# Reshaping a minibinder against a CENP-V/GFA domain

The surface this binder covers is a stretch of largely hydrophobic strands, bordered by polar loops and short helices. It belongs to a eukaryotic CENP-V/GFA domain-containing protein, and the binder is a 68-residue helical miniprotein.

Target sequence: MTTNETTAVLHKGSCHCGKIRFEVEAPEKITCVTCNCSICNKKQNHHFIVPRSKFRLLEGADFITTYTFNTHMAKHTFCKVCGVQSFYTPRSNPDGVGVMPHCIDGDTLKEVKVIDFDGSNWEQSILLERGQQVQQFSKQ

Starting binder: QSQEEREMEEFIALMDQMMQEMMQAVENGEYEDGEEMADPMQQMLQAAQNEEQQEVAEEYVRAFIRLQ

The predicted pose of the binder on its target:
């Protein structure tokens, strides 16, 4: 039996020292968008986003430390013992959780594809209204 | 029109809507850095329910990046 549907599985994850443990429902194969801005480069923030209903913290709430900056809307969470960031709360999607695929334990995550976004120069870029680019992809 | 064709047309309409919302947010200055801009692109990818939809979503993400 063959299906085109993406299969969601339960992934288990942790920080390095094991004090923070969580579960996330997501496909076995995921695609991440990465950014080369300063905060992403320093943290190695390669993540995918799931709805908060698909994320469950199992242990270690007392070991979470939170970093915020600028508007303080994005909440970057780390293990205060080992320093690893396994997930965070995005500013633009506060009902979502960004999860770091390298913090998923075991072998349930089968593939991580990466799409690069040049965020370091983004604010200097001219905004381009190119609706025709979007229309080119509406068929297929 | 088959069920698969209707589902793909509905998915493409969703991608168009999300793209328009992302373009408007950029124009409104709602994103502070590249990390924040990447998150709605991740939402497009997460909306896909099969491999064909995933390929379409990836093309929309790449197109959005080219427009920046």
């Amino acid at each position: 039996m063959t299906t085109n549907e993406t299969t969601a599985v339960l992934h288990k994850g942790s920080c390095h020292c094991g004090k923070i443990r969580f579960e996330v429902e997501a496909p076995e194969k995921i695609t991440c968008v990465t950014c080369n801005c300063s905060i992403c480069n320093k943290k190695q923030n390669h993540h995918f986003i799931v709805p908060r209903s698909k994320f469950r913290l199992l242990e270690g709430a007392d070991f979470i430390t939170t970093y915020t900056f600028n508007t303080h809307m994005a909440k970057h969470t780390f293990c205060k013992v080992c320093g690893v960031q396994s997930f965070y709360t995005p500013r633009s999607n506060p009902d979502g959780v960004g999860v770091m695929p390298h913090c998923i334990d075991g072998d349930t995550l089968k593939e991580v594809k990466v799409i690069d976004f040049d965020g370091s120069n983004w604010e200097q870029s001219i905004l381009l209204e190119r609706g025709q680019q979007v229309q080119q992809f509406s068929k297929q | 029109q088959s069920q698969e064709e209707r589902e793909m047309e509905e998915f493409i309409a969703l991608m168009d809507q999300m793209m328009q919302e992302m373009m408007q947010a950029v124009e409104n200055g709602e994103y502070e850095d590249g990390e924040e801009m990447a998150d709605p692109m991740q939402q497009m990818l997460q909306a896909a329910q099969n491999e064909e939809q995933q390929e379409v979503a990836e093309e929309y993400v790449r197109a959005f990046i080219r427009l920046q």

The binder's second helix lies across target Val33, His47 and Ile49, while its third runs past target Thr31, Ile115 and Phe117. All structures and outcomes here are model predictions, and none comes from an experiment. Each candidate is built from the current lead, the best design up to that point, and compared with it.

## P40A

What happens when alanine takes the place of proline in the second helix?

Result: Computed binding goes up, and P40A is carried forward. Both side chains only graze target Ser92, so contacts do not explain the gain. Proline lacks a backbone NH for helical hydrogen bonding, and alanine may simply make a better helix.

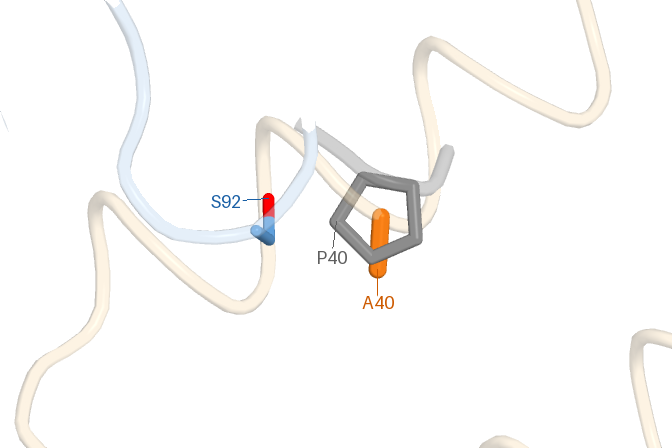
P40A beside target Ser92, with the old side chain gray, the new one orange and target residues blue, as in all the close-ups. Only one of the repeated predictions is pictured each time, with dashes for its possible hydrogen bonds; a bond that most other predictions lack is treated as absent in the text.

## Q46G

What does removing a side chain late in the second helix do?

Result: Computed binding holds level, and the lead stays. Gln46 rests on target Ile49 and hydrogen-bonds to its backbone, whereas glycine only brushes Ile49 and Pro51. New hydrogen bonds, from binder Gly34 to target Glu123 and from binder Gln42 to target Val33, may compensate.

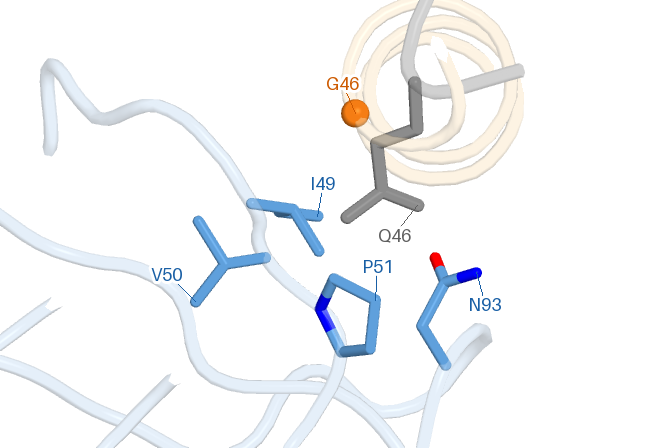
Q46G with target Ile49, Val50, Pro51 and Asn93.

## Q43Y

How does an aromatic ring fare midway along the second helix?

Result: The candidate ties with the current lead in silico and is set aside. Tyrosine keeps the glutamine's contact with target Asn93 but gives up its hydrogen bond to the backbone of target Ser92. The larger side chain finds no new partner.

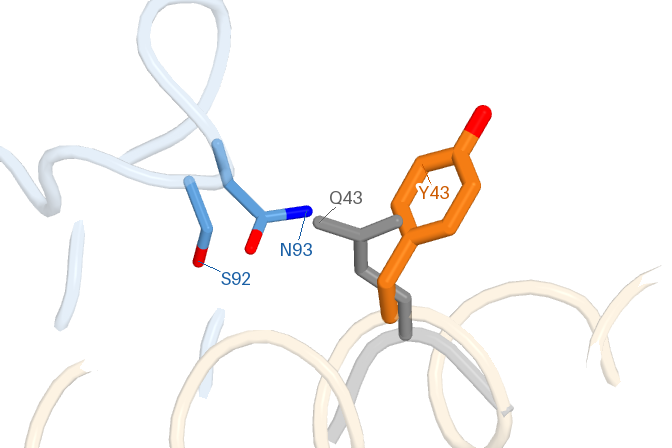
Q43Y near target Ser92 and Asn93.

## A38H

What follows when a small second-helix residue becomes histidine?

Result: It underperforms in silico, so Ala38 stays. Alanine sits against target Val33. Histidine keeps that contact, bonds to the Val33 backbone and reaches target His47. The added contacts do not account for the loss, though a bulky polar ring may be costly to bury here.

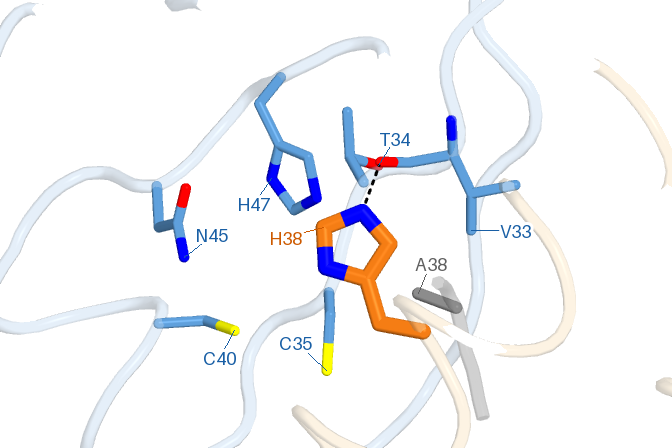
A38H among target Val33, Cys35, Cys40, Asn45 and His47.

## D33N

Does the charge on this loop residue matter?

Result: Computed binding is essentially unchanged, and the replacement is dropped. Asp33 skims target Phe69 and Trp122, and asparagine skims only Trp122. So peripheral a residue apparently has little use for its charge.

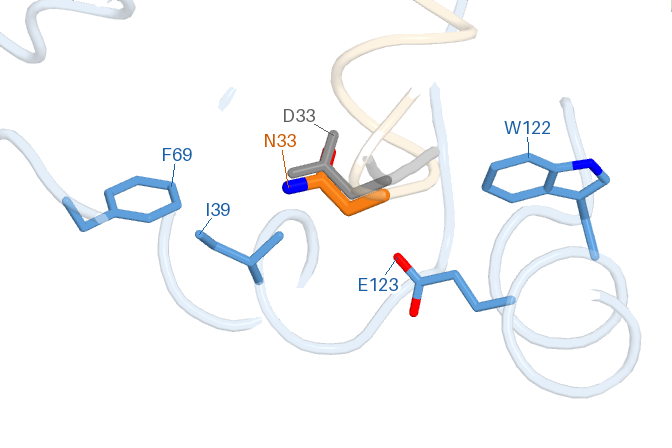
D33N with target Ile39, Phe69, Trp122 and Glu123.

## E32H, A40D and N50F

What comes of altering the second helix and the loops on either side?

Result: Computed binding goes down sharply, and the lead is kept. Beforehand, Glu32 lightly meets target Asn70 and Trp122, Ala40 target Ser92, and Asn50 the target's N-terminal end. The candidate has no reliable bound structure, so blame cannot be assigned. Aspartate's poor helix-forming tendency is one possible factor.

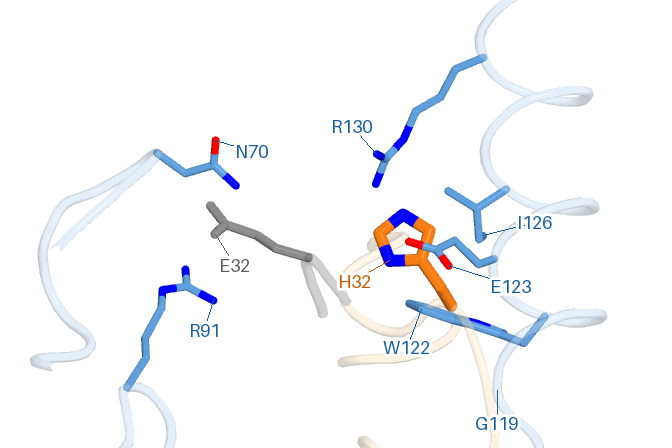
E32H, overlaid on the earlier design's pose, with target Asn70, Arg91, Trp122 and Glu123.

## E4N, G34D and E58K

How does the binder respond to a replacement in each helix?

Result: The candidate underperforms badly in silico and is discarded. Glu4 has no lasting target contact, and Gly34 lies near target Cys35, Cys37, Phe117 and Trp122. Glu58 hydrogen-bonds to target Thr31, touches Ile115 and forms a salt bridge with Lys113. Lysine could repel Lys113, and aspartate could crowd the space around Gly34, but the model cannot place this binder with confidence and neither cause is isolated.

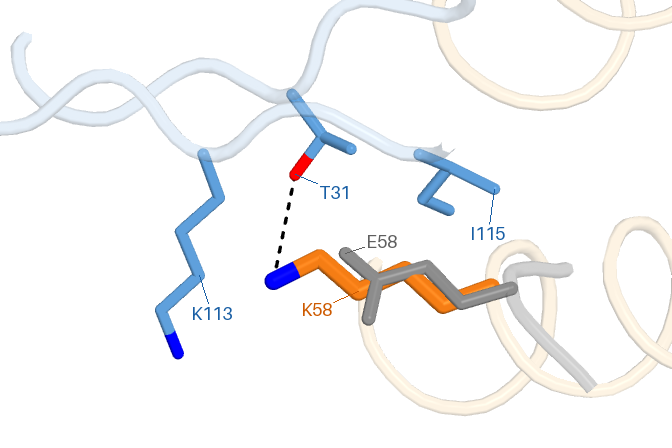
E58K with target Thr31, Lys113 and Ile115.

## E36D, Q42A and Q49E

What if two second-helix side chains shrink and the next loop gains a charge?

Result: Computed binding stays about where it was, so none is adopted. Asp36 preserves the salt bridge to target Arg91. Ala42 still meets target Ile49 but loses the glutamine's hydrogen bonds to the backbone of target Thr31 and His47. Glu49 pairs backbone to backbone with target Thr6, which Gln49 only grazes. Gains and losses may cancel.

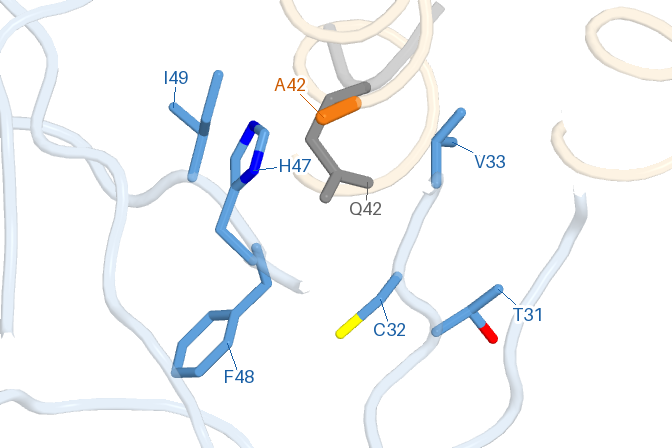
Q42A with target Thr31, Cys32, Val33, His47 and Ile49.

## Y31V

How does valine compare with tyrosine in the first loop?

Result: The two perform alike in silico, and Tyr31 remains. Either side chain leans on target Trp122, and with valine, binder Asn50 also meets target Glu5. A smaller hydrophobic group appears sufficient at position 31.

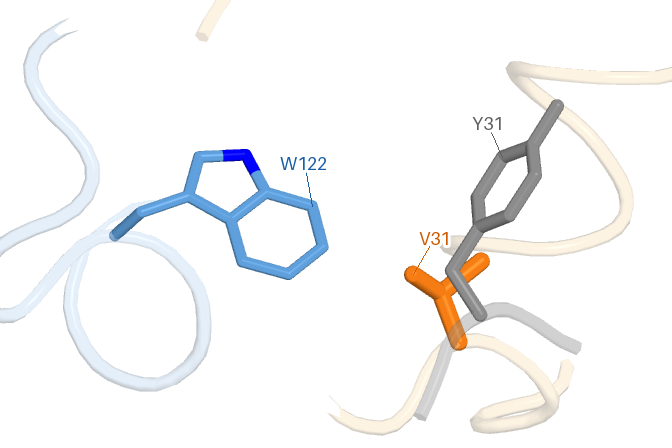
Y31V beside target Trp122.

## M41Q

What is the effect of a polar side chain of similar size at this second-helix position?

Result: Computed binding goes down, and methionine is retained. Met41 lies against target Val33 and Phe117, while the glutamine version yields no trustworthy pose. An amide probably suits this greasy patch poorly, since it would shed water without finding hydrogen-bond partners.

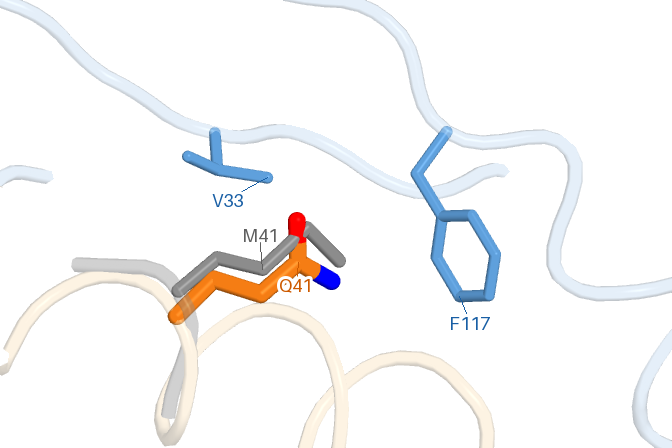
M41Q with target Val33 and Phe117.

## Q42N

What does shortening this second-helix amide by one carbon do?

Result: The candidate outperforms in silico and becomes the current lead. Gln42 touches target Ile49 and bonds to the backbone of target Thr31 and His47. Asn42 nestles against target Cys32, Val33 and Ile49, bonding to the Val33 backbone. Binder Leu45 gains contact with target Cys32, although binder Ala38 loses target Val33. The shorter amide seems to fit the strand more snugly.

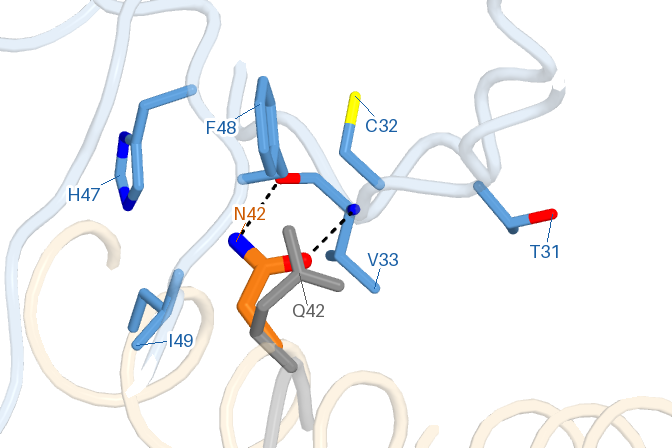
Q42N among target Thr31, Cys32, Val33, His47 and Ile49.

## M37F and E52M

How do replacements early in the second and third helices combine?

Result: Together they underperform in silico and are left behind. Phe37 contacts target Phe117 and Trp122 just as Met37 does, and position 52 stays only loosely near target Asn4. Binder Glu35 loses its contact with target Ile39. A rigid ring may fit less well than flexible methionine, but the contacts say little and E52M could also be responsible.

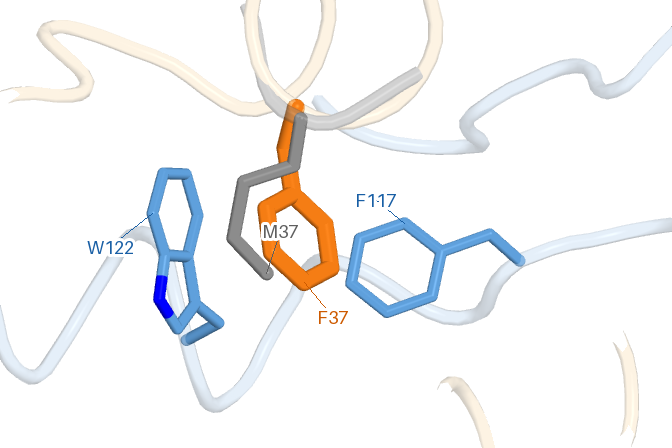
M37F with target Phe117 and Trp122.

## Q43Y and A47Y

What happens with tyrosines on successive turns of the second helix?

Result: Computed binding goes up, and both join the lead. Gln43 touches and hydrogen-bonds to target Asn93. Tyr43 keeps the touch, extends to target Ile49 and hydrogen-bonds to target Asp95. Position 47 has no persistent contact before or after. Since Q43Y alone was neutral in an earlier lead, the gain may depend on Tyr47, on Asn42, or on the combination.

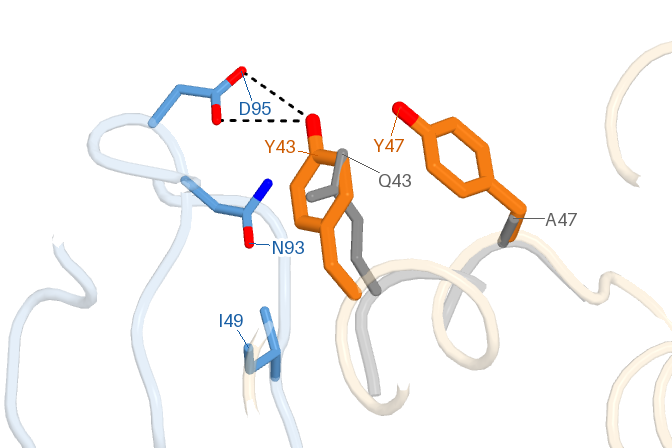
Q43Y and A47Y with target Ile49, Asn93 and Asp95.

## Q46G, R62Y and Q68N

How does glycine in the second helix fare alongside two replacements toward the C-terminus?

Result: Computed binding shows no real change, and the lead stands. Gly46 relaxes the glutamine's hold on target Ile49 and Pro51, and Tyr62 rests on target Ile115 as arginine does. Asn68 loses Gln68's hydrogen bond and close contact with target Trp122. A new salt bridge from binder Glu32 to target Arg91 may offset these losses.

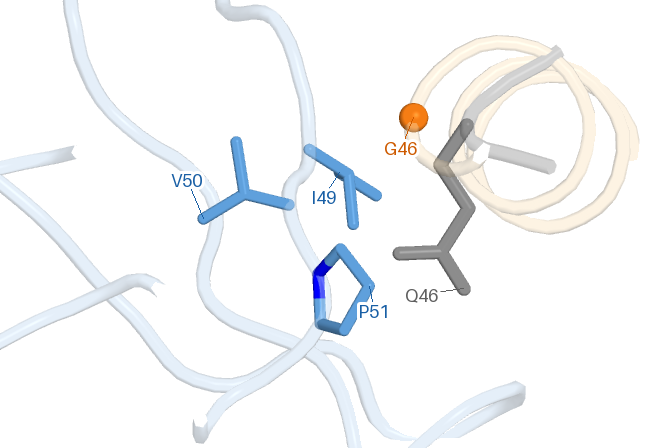
Q46G near target Ile49, Val50 and Pro51.

## L45H

What does histidine do in place of a second-helix leucine?

Result: Computed binding goes down steeply, so Leu45 is kept. Both residues lie against target Thr31, and binder Glu32 even gains a hydrogen bond to target His72. The contacts therefore leave the drop unexplained. A flat, polar ring plausibly fills this space much less well than an aliphatic side chain.

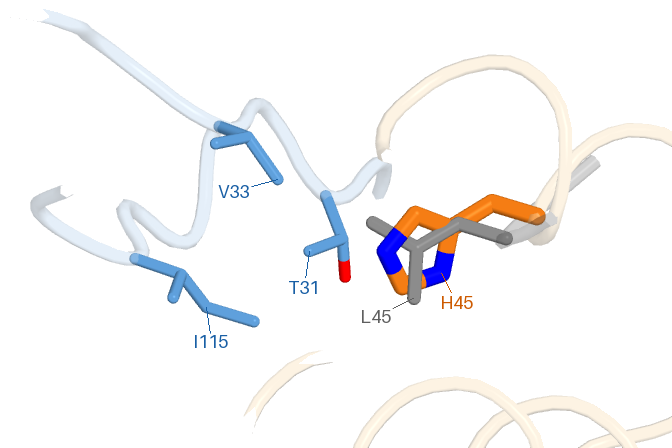
L45H with target Thr31, Val33 and Ile115.

## Q46G, Q54M and R62Y

What if Q46G and R62Y come with a methionine early in the third helix?

Result: This set outperforms in silico, and all three are carried forward. Gln54 only grazes target Thr31, whereas Met54 settles against target Ile30 and Thr31. Gly46 again loosens contact with target Ile49 and Pro51, Tyr62 stays on target Ile115, and binder Glu32 pairs with target Arg91. The neutral set containing Q68N points to the methionine's hydrophobic contact as a likely contributor, though keeping Gln68 may matter too.

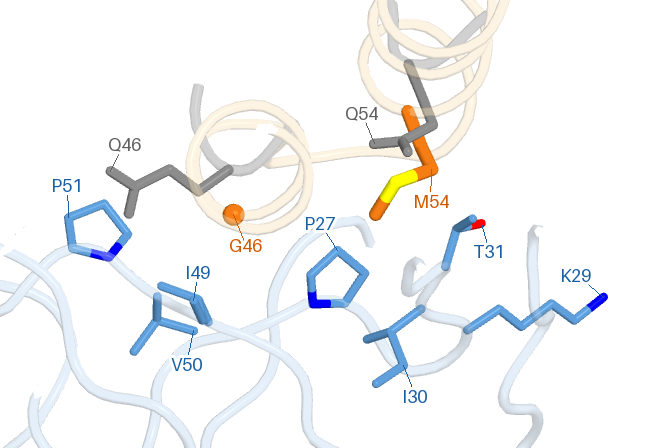
Q46G and Q54M with target Ile30, Thr31, Ile49, Val50 and Pro51.

## N42F

How does phenylalanine compare with asparagine in the middle of the second helix?

Result: It underperforms by a wide margin in silico, and Asn42 stays. The ring keeps contact with target Cys32, Val33 and Ile49 and adds His47, but the hydrogen bond to the Val33 backbone disappears. Binder Leu45 also parts from target Cys32. Because alanine was tolerated here in an earlier combination, excess bulk seems a likelier cause than the missing bond alone.

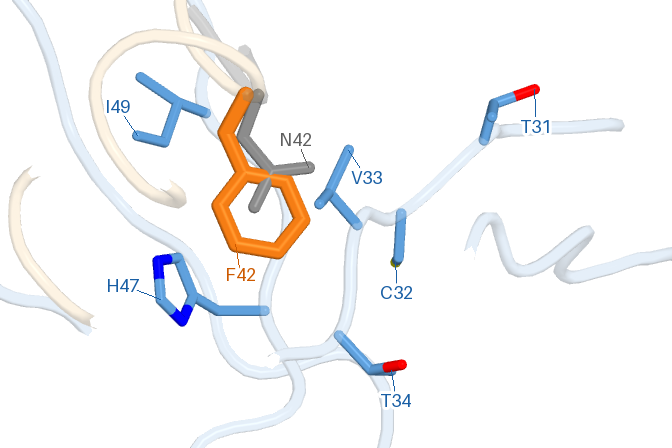
N42F among target Thr31, Cys32, Val33, His47 and Ile49.

## E27D, E32R and E36D

What follows from shortening two acidic side chains and reversing a charge in the loop between them?

Result: Computed binding goes up, and the candidate takes over as lead. Position 27 makes no lasting target contact in either form. Asp36 keeps the salt bridge to target Arg91, while the backbone hydrogen bond to target Ser92 passes from binder position 36 to Ala40. Arg32 still lies against Arg91 but trades a salt bridge for a like-charge pairing, normally unfavorable. The contacts offer no clear explanation, and no single replacement can be credited.

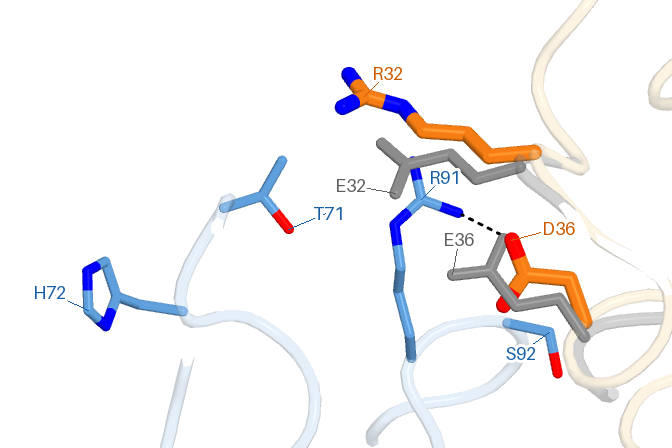
E32R and E36D with target Thr71, His72, Arg91 and Ser92.

## The best design

The best design overall carries E27D, E32R, E36D, P40A, Q42N, Q43Y, Q46G, A47Y, Q54M and R62Y. It far outperforms the starting binder in silico, and its interface is predicted with confidence.

Final binder: QSQEEREMEEFIALMDQMMQEMMQAVDNGEYRDGEDMADAMNYMLGYAQNEEQMEVAEEYVYAFIRLQ

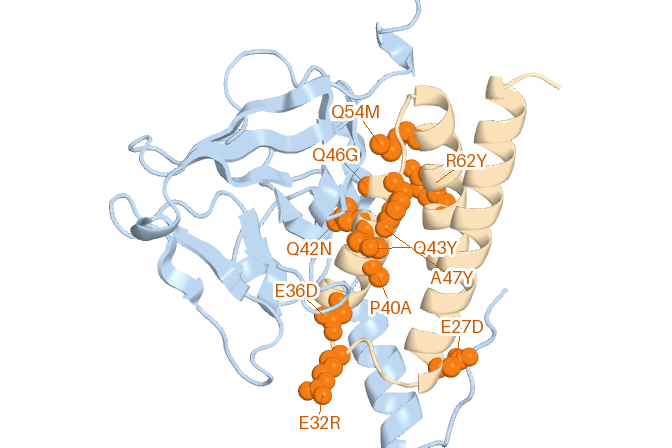
The whole final complex, with the target pale blue, the binder pale orange and side chains that differ from the start as orange spheres.

## What this target wants from a binder

The predictions favor a hydrophobic center: binder Met41 on target Val33 and Phe117, and Leu45 on target Thr31 and Cys32. Met37 covers target Phe117 and Trp122, and Met54 reaches target Ile30. Binder Val61, Tyr62 and Ile65 extend the patch over target Ile115 and Phe117, though none was tested alone.

Close to the target's strands, the predictions favor compact side chains: alanine at binder position 38 and asparagine at 42, where it bonds to the Val33 backbone. Alanine is also preferred to proline at 40.

Around the rim, the favored design pairs binder Glu35, Asp36 and Glu58 with target Lys43, Arg91 and Lys113, respectively. Binder Asp39 hydrogen-bonds to target His47 and Tyr88, and Tyr43 to target Asp95. These roles rest mainly on modelled contacts. Binder positions 31, 33 and 46 tolerate the replacements tried.

The predictions argue against polar side chains at 41 and 45 and against bulky rings at 38 and 42. Aspartate at 34 or 40, phenylalanine at 37 and lysine at 58 are suspect too, but each appears only in a combination that lowers computed binding.